Side-chain substitutions in a minibinder against ribonuclease VapC

The target was ribonuclease VapC from Chloroflexota, a member of a family known as the toxins of bacterial toxin-antitoxin systems. The site was a largely helical surface with short loop segments, and the binder was a helical miniprotein of 76 residues. All structures and effects on binding were computed, and none was tested experimentally.

Target sequence, possibly one domain of the protein: MPRAVLDTNVLVSALISPGGASARLLLELRAGAFELILSPLLLAELREVLGRDKFRRYVTEAEADAYVDLIRREGVVRADPPPSPEPMSVDPDDEYLIDLAREAGADALVTGDAHLLDLRAIIPVLTPADFLEVLADG

Starting binder sequence: GRFTDEEADEIMEEMEGFLILVRDRDGDAADAVEQALRDLREAFENTDDADEIEEIVRRLRSQYVDFLLNNLLRPR

A model of the two together, with the target as the first chain:
């Protein structure tokens, strides 16, 4: 069973955009097709992002809190590792995701972020659509 | 109106994605989404009232959130 870290924006997109690949990954998660790896930093970022005013037109605060709690229960929470002394990403805010995926032995870091996707020769970074295809082949 | 044809097509495709997610999981929800999609398509074709269209879209988005929280991600 593949093990994956989903970028915060993938988890946000799954909640607010039903037509996309991110929403379909929630179906695969519920079906047990992959193990979702989480961390306290990832969950805190998800909650912080969904708390922003611009999301009130999509979800209430109560619905956002419930979603974060359900994601936490469906995934496996790992401790955040210490920051790498040799960061790989041009965006330092993304580095904890790389560190988490490596320390947890994730088969994929799933994101739409071009900066992370540029690292795919070095770490297993996939778009949501590409990860869906991996799951369908398995 | 406040919606271009391209914006209308994008909204319709997004909500048809919701129908795909629910179709084989909850027949009553699928029927409600199909009806709302028909209403939305007719609204895009027959009204300049962007507030009416936005209300239909908001309601569909609310139904999707309810589906996720109560039917898809709820503990087994």
């Amino acid at each position: 069973m593949p093990r994956a870290v989903l970028d915060t924006n993938v988890l946000v997109s799954a909640l607010i955009s039903p037509g996309g690949a991110s929403a379909r990954l929630l179906l695969e998660l519920r079906a047990g097709a992959f193990e979702l790896i989480l961390s306290p930093l990832l969950l805190a970022e998800l909650r912080e992002v969904l708390g922003r005013d611009k999301f009130r037109r999509y979800v209430t605060e109560a619905e956002a809190d419930a979603y974060v709690d359900l994601i936490r229960r469906e995934g496996v929470v790992r401790a955040d590792p210490p920051p790498s002394p040799e960061p790989m990403s041009v965006d330092p805010d993304d580095e904890y995701l790389i560190d988490l995926a490596r320390e947890a032995g994730a088969d994929a870091l799933v994101t739409g972020d071009a900066h992370l996707l540029d690292l795919r020769a070095i770490i297993p970074v996939l778009t949501p659509a590409d990860f869906l295809e991996v799951l369908a082949d398995g | 109106g406040r919606f271009t044809d391209e914006e209308a097509d994008e909204i319709m495709e997004e909500m048809e994605g919701f129908l795909i997610l629910v179709r084989d999981r909850d027949g009553d929800a699928a029927d409600a989404v199909e009806q709302a999609l028909r209403d939305l398509r007719e609204a895009f074709e027959n009204t300049d009232d962007a507030d009416e269209i936005e209300e239909i879209v908001r309601r569909l988005r609310s139904q999707y959130v309810d589906f996720l929280l109560n039917n898809l991600l709820r503990p087994r």

The site combined nonpolar target residues, including L15, P18, L26, L27, Y67 and L70, with charged ones such as R24, R30 and E63. The binder met it with its first helix, third helix and C-terminal tail. Every substitution below was made in the binder, and each variant was compared with the current lead, initially the starting design.

On the matter of R25F, L69W and P75Y together, predicted binding suffered greatly. Binder L69 had rested against target E63, A66 and Y67, while R25 only grazed target L27 and P75 only grazed target R30. The variant could not be placed reliably on the target. Tryptophan may have been too bulky for position 69, but the three aromatic replacements could not be judged separately.

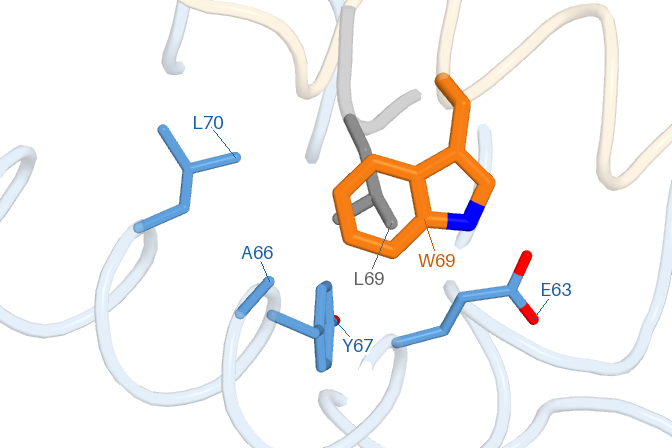
Binder L69W beside target E63, A66, Y67 and L70, with the old side chain in gray, the new one in orange and target residues in blue. These views use one predicted model apiece and draw its polar contacts as dashes; only those that persist from model to model count as bonds in the text.

Consider E14M, R61V and L73A, which jointly made predicted binding much worse. Binder E14 had lain against target P18 and shared a backbone hydrogen bond with target G19, R61 had leaned on target Y58, and L73 on target L70. No dependable complex emerged. Shortening two contacting side chains in the third helix plausibly removed support, although E14M may also have contributed.

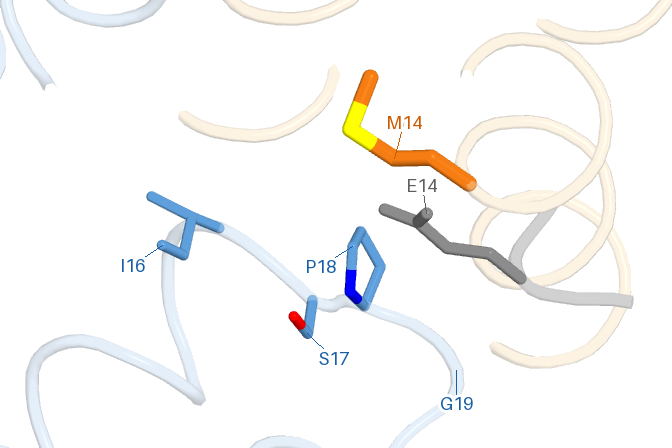
Binder E14M beside target I16, S17, P18 and G19.

It seemed that L21Q, when placed in the current lead, was unfavorable to predicted binding. In the first helix, binder L21 had spanned target P18, R24 and L27, whereas glutamine retained only L27. A polar amide was probably a poorer partner than leucine for the proline ring and the hydrocarbon stem of the arginine.

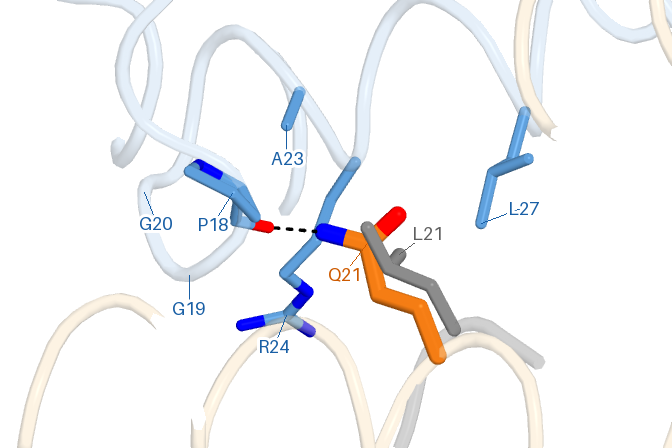
Binder L21Q beside target P18, G19, G20, A23, R24 and L27.

On the matter of Y64M, binding was predicted to suffer severely. Binder Y64, in the third helix, had hydrogen-bonded to the backbone of target A14 while nestling against target L15 and P18. With methionine, the model found no convincing way to dock. Methionine is hydrophobic but has neither a flat ring nor a hydroxyl, so the result suggested that greasiness alone was insufficient here.

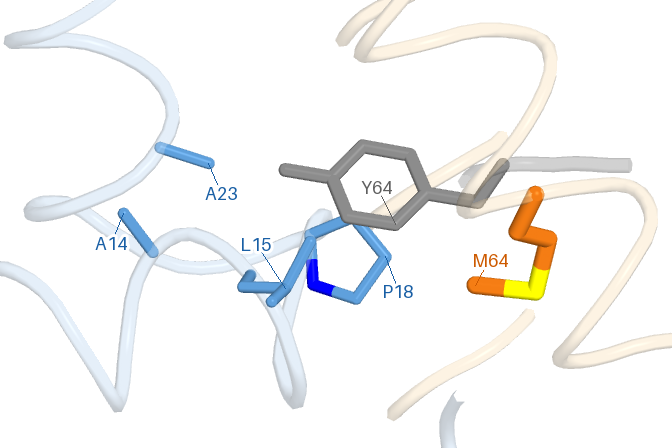
Binder Y64M beside target A14, L15, P18 and A23.

Consider L21E, Y64S and L73E, which in combination sharply worsened predicted binding. The original residues had covered target P18, R24 and L27 from position 21, L15 and P18 from position 64, and L70 from position 73. The variant had no credible bound arrangement. Charged or small polar side chains presumably suited these mostly nonpolar surfaces poorly, though the share of each was unknown.

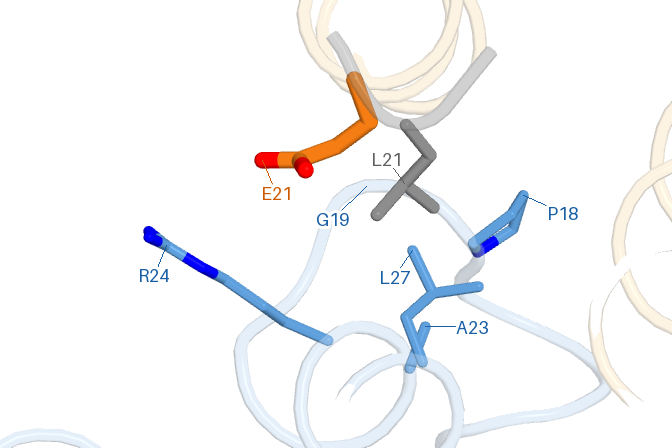
Binder L21E beside target P18, G19, A23, R24 and L27.

It seemed that L21F, L68Y and L72F, placed together in the current lead, were strongly unfavorable to predicted binding. Binder L68 had sat against target L15 and L26, L72 against target L26 and R30, and L21 against target P18, R24 and L27. How the variant would sit on the target was left unresolved. The rings were largely hydrophobic, so crowding was a likely explanation, but no single one could be blamed.

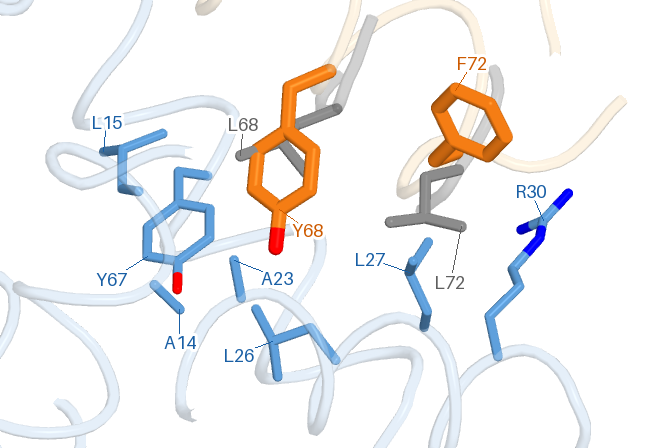
Binder L72F and L68Y beside target A14, L15, A23, L26, L27, R30 and Y67.

On the matter of L68I, predicted binding improved. Isoleucine at this third-helix position kept the leucine's contacts with target L15 and L26 and also reached target Y67. Elsewhere, binder D66 no longer lay close to the like-charged target E63. Branching nearer the backbone may have settled the helix slightly differently in this background, extending the packing and easing repulsion. This variant became the current lead.

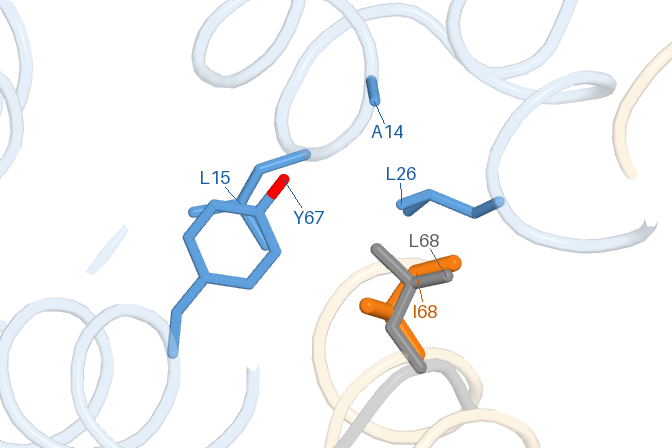
Binder L68I beside target A14, L15, L26 and Y67.

Consider R58D, which left predicted binding essentially alone. Binder R58, in the third helix, had made no persistent contact with the target, and aspartate only brushed target R57. The new charge was complementary, but so marginal an encounter apparently added little. The substitution was not kept at this step.

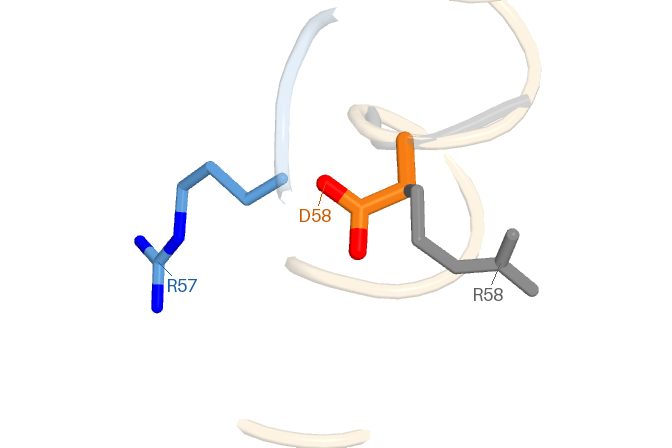
Binder R58D beside target R57.

It seemed that R25H, R58D and L69I, placed together in the current lead, were favorable to predicted binding. Binder H25 rested on target L27, which the arginine had merely grazed, and D58 now formed a salt bridge with target R57. Binder I69 kept the leucine's contacts with target E63, Y67 and L70 but gave up A66. The unchanged binder D24 gained a salt bridge with target R24, while binder L21 lost target P18. Better charge pairing may have helped, but R58D had been neutral alone and the other substitutions were not isolated, so the gain belonged to the set. All three were carried forward with I68 as the current lead.

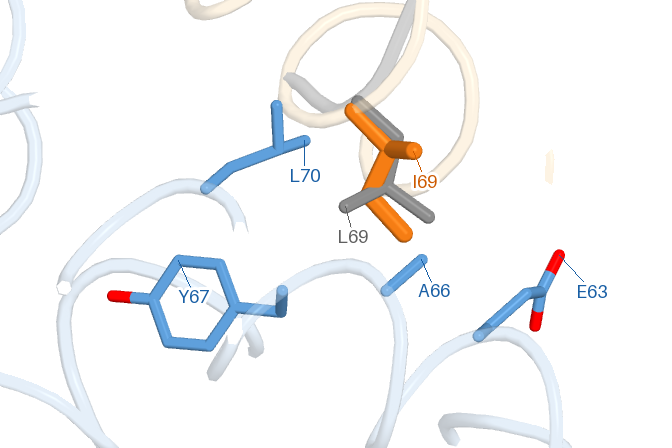
Binder L69I beside target E63, A66, Y67 and L70.

On the matter of E54G, Y64H and R74K together, predicted binding suffered greatly. Binder position 54 had no lasting target contact in either form, and K74 preserved the backbone hydrogen bond to target R30. H64 still bonded to the backbone of target A14 and touched P18, but traded target L15 for I16 and S17. Binder L21, I68 and I69 lost target A23, L26 and L70, respectively, and binder D66 again approached target E63. New contacts from binder M15 and R61 to target P18 evidently did not compensate. The smaller ring may have shifted the interface, or glycine may have loosened the third helix.

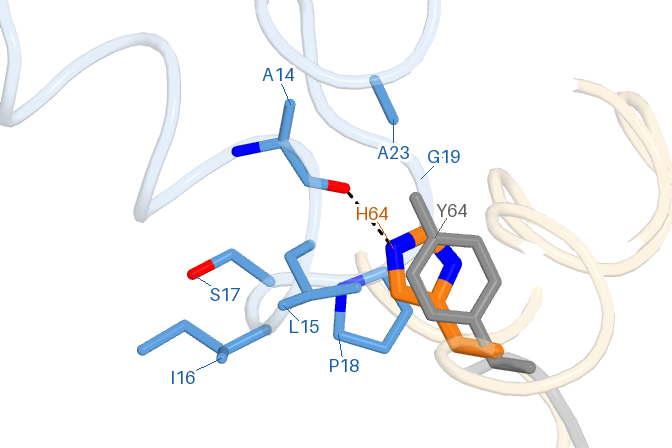
Binder Y64H beside target A14, L15, I16, S17, P18, G19 and A23.

Consider R61I, which worsened predicted binding by a wide margin. Isoleucine lay against target Y58 as the arginine had, and binder E14 and M15 even gained contacts along the target loop from S17 to G19. The contacts did not explain the loss. The earlier variant containing R61V had also fared badly, consistent with a preference for arginine over short, branched side chains here.

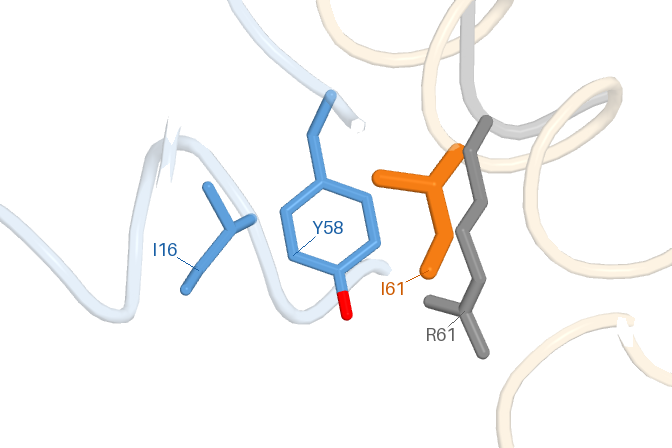
Binder R61I beside target I16 and Y58.

It seemed that L73A, when placed in the current lead, was unfavorable to predicted binding. At the end of the third helix, binder L73 had covered target Y67 and L70 and made a backbone hydrogen bond to target R30. Alanine retained only L70. Binder N71 picked up a backbone bond to target R30 and binder F67 met target L27, but binder L21, I68 and I69 each lost some packing, and D66 neared target E63. The leucine's bulk therefore appeared to help keep the helix seated.

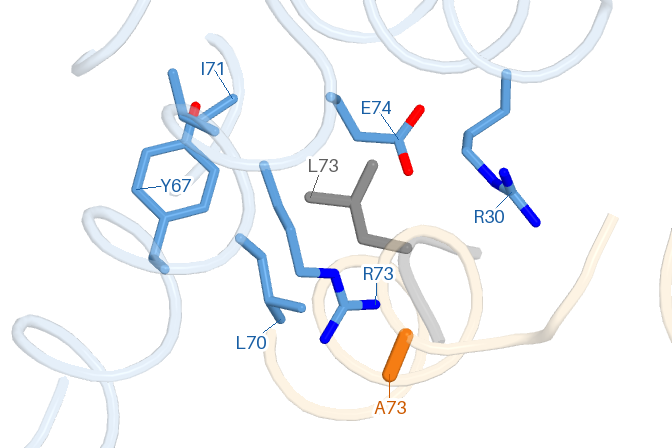
Binder L73A beside target R30, Y67, L70, I71, R73 and E74.

On the matter of G17A, predicted binding was about the same. Both residues at this first-helix position only skimmed target P18 and G19. Binder L21, Y64 and I69 gained contacts with target P18, I16 and L15, respectively, without evident benefit. There seemed to be room for a methyl group, but it was not adopted.

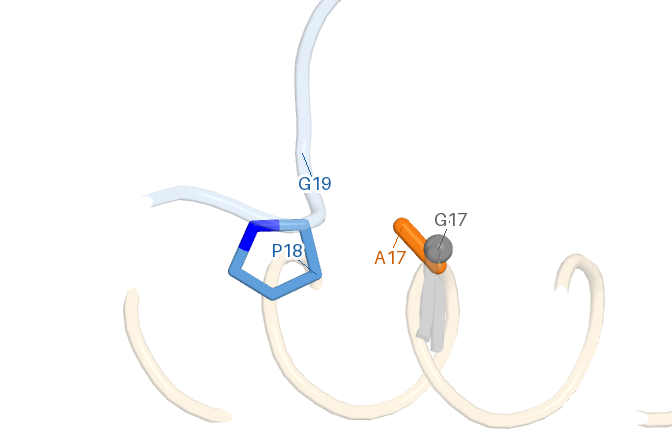
Binder G17A beside target P18 and G19.

Consider E42D, which had little effect on predicted binding. Neither residue at this second-helix position engaged the target, and shortening the side chain preserved its charge, so there was probably little to gain or lose. The current lead stood.

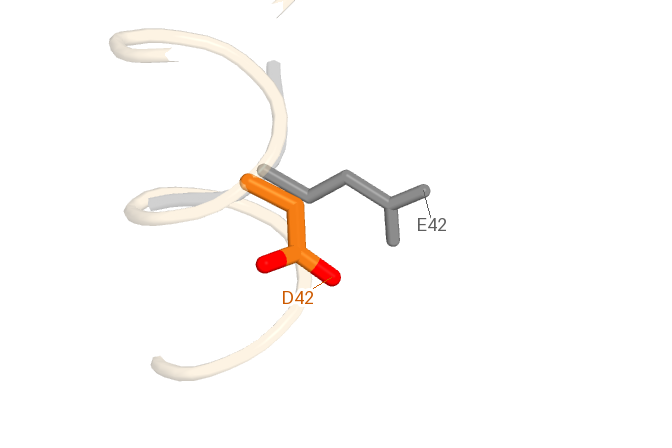
Binder E42D, with no target residue close enough to be drawn.

It seemed that N71E, when placed in the current lead, was inconsequential for predicted binding. Although binder position 71 lay among contacting residues of the third helix, neither asparagine nor glutamate held a steady contact with the target. The added charge apparently found no partner, and N71 was retained.

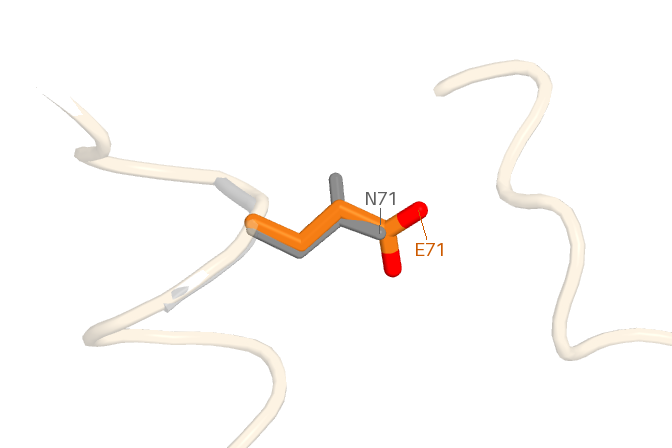
Binder N71E, with no target residue close enough to be drawn.

On the matter of I68L, a return to the starting residue, predicted binding was largely unaffected. Leucine kept target L15 and L26 but lost Y67. Binder I69 gained target A66, and binder R61 came near the like-charged target R57. The earlier advantage of isoleucine thus appeared to depend on its surroundings, and with H25, D58 and I69 present either isomer served. I68 remained in the current lead.

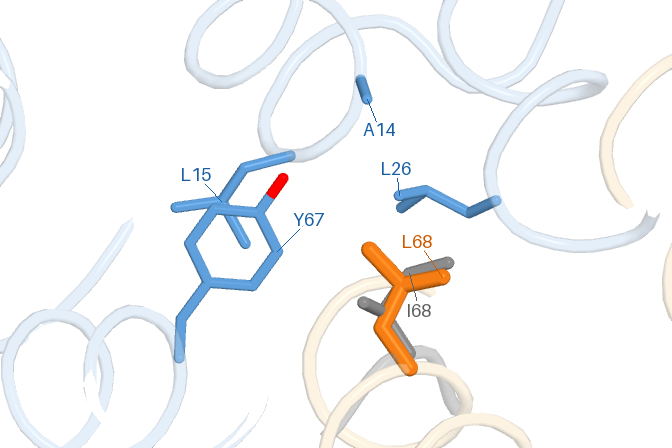
Binder I68L beside target A14, L15, L26 and Y67.

Consider V65A, which greatly worsened predicted binding. In the third helix, binder V65 had bridged target L15, V59 and E63, whereas alanine reached only L15. Binder R61 and S62 formed new hydrogen bonds to the backbone of target I16 and Y58, respectively, but binder L21 lost target A23 and R24, and the salt bridge from binder D24 to target R24 disappeared. Removing the valine's methyl groups probably left a gap that let the binder shift, at a cost to the first helix. The substitution was discarded.

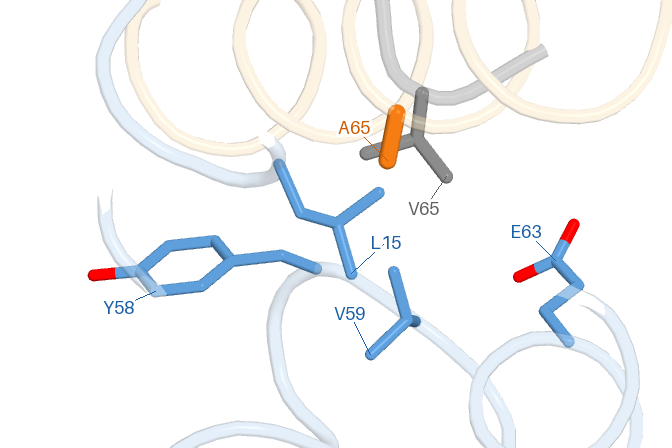
Binder V65A beside target L15, Y58, V59 and E63.

The best design overall carried R25H, R58D, L68I and L69I. It was predicted to bind far better than the starting design, and its interface was modeled with confidence.

Final binder sequence: GRFTDEEADEIMEEMEGFLILVRDHDGDAADAVEQALRDLREAFENTDDADEIEEIVDRLRSQYVDFIINNLLRPR

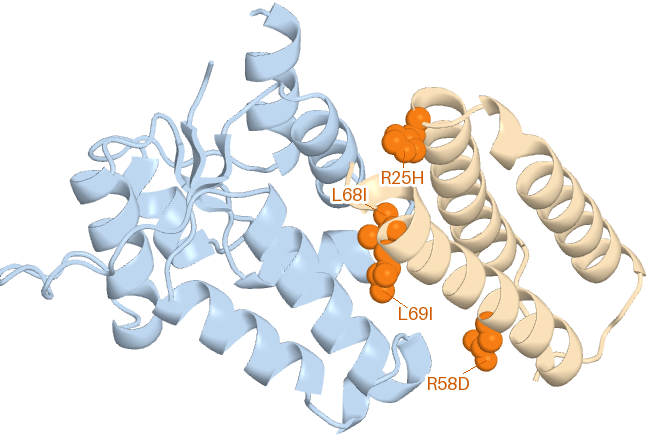
The whole final complex, with the target in pale blue, the binder in pale orange and side chains that differ from the start as orange spheres.

For this target, the predictions favored a closely fitted, mostly aliphatic face on the binder's third helix. They favored tyrosine at binder position 64, against target L15 and P18 and bonded to the backbone of A14, and valine at 65, between target L15, V59 and E63. Isoleucine or leucine at 68 covered target L15 and L26, and leucine at 73 covered target Y67 and L70. Binder I69 and L72 completed this face, while the backbone of the helix end and tail bonded to target R30. Binder R61 beside target Y58 was preferred to isoleucine for reasons that remained unclear.

On the first helix, the predictions favored leucine at 21, against target A23, R24 and L27, with binder E14 and F18 resting on target P18. The best model also placed binder H25 on target L27 and paired binder D24 and D58 with target R24 and R57, although none of these was shown to help alone. Binder positions 17, 42 and 71 tolerated the modest changes tried. The predictions argued against trimming binder 65 or 73 to alanine, making 21 polar, replacing Y64, or introducing several aromatic rings into the interface at once.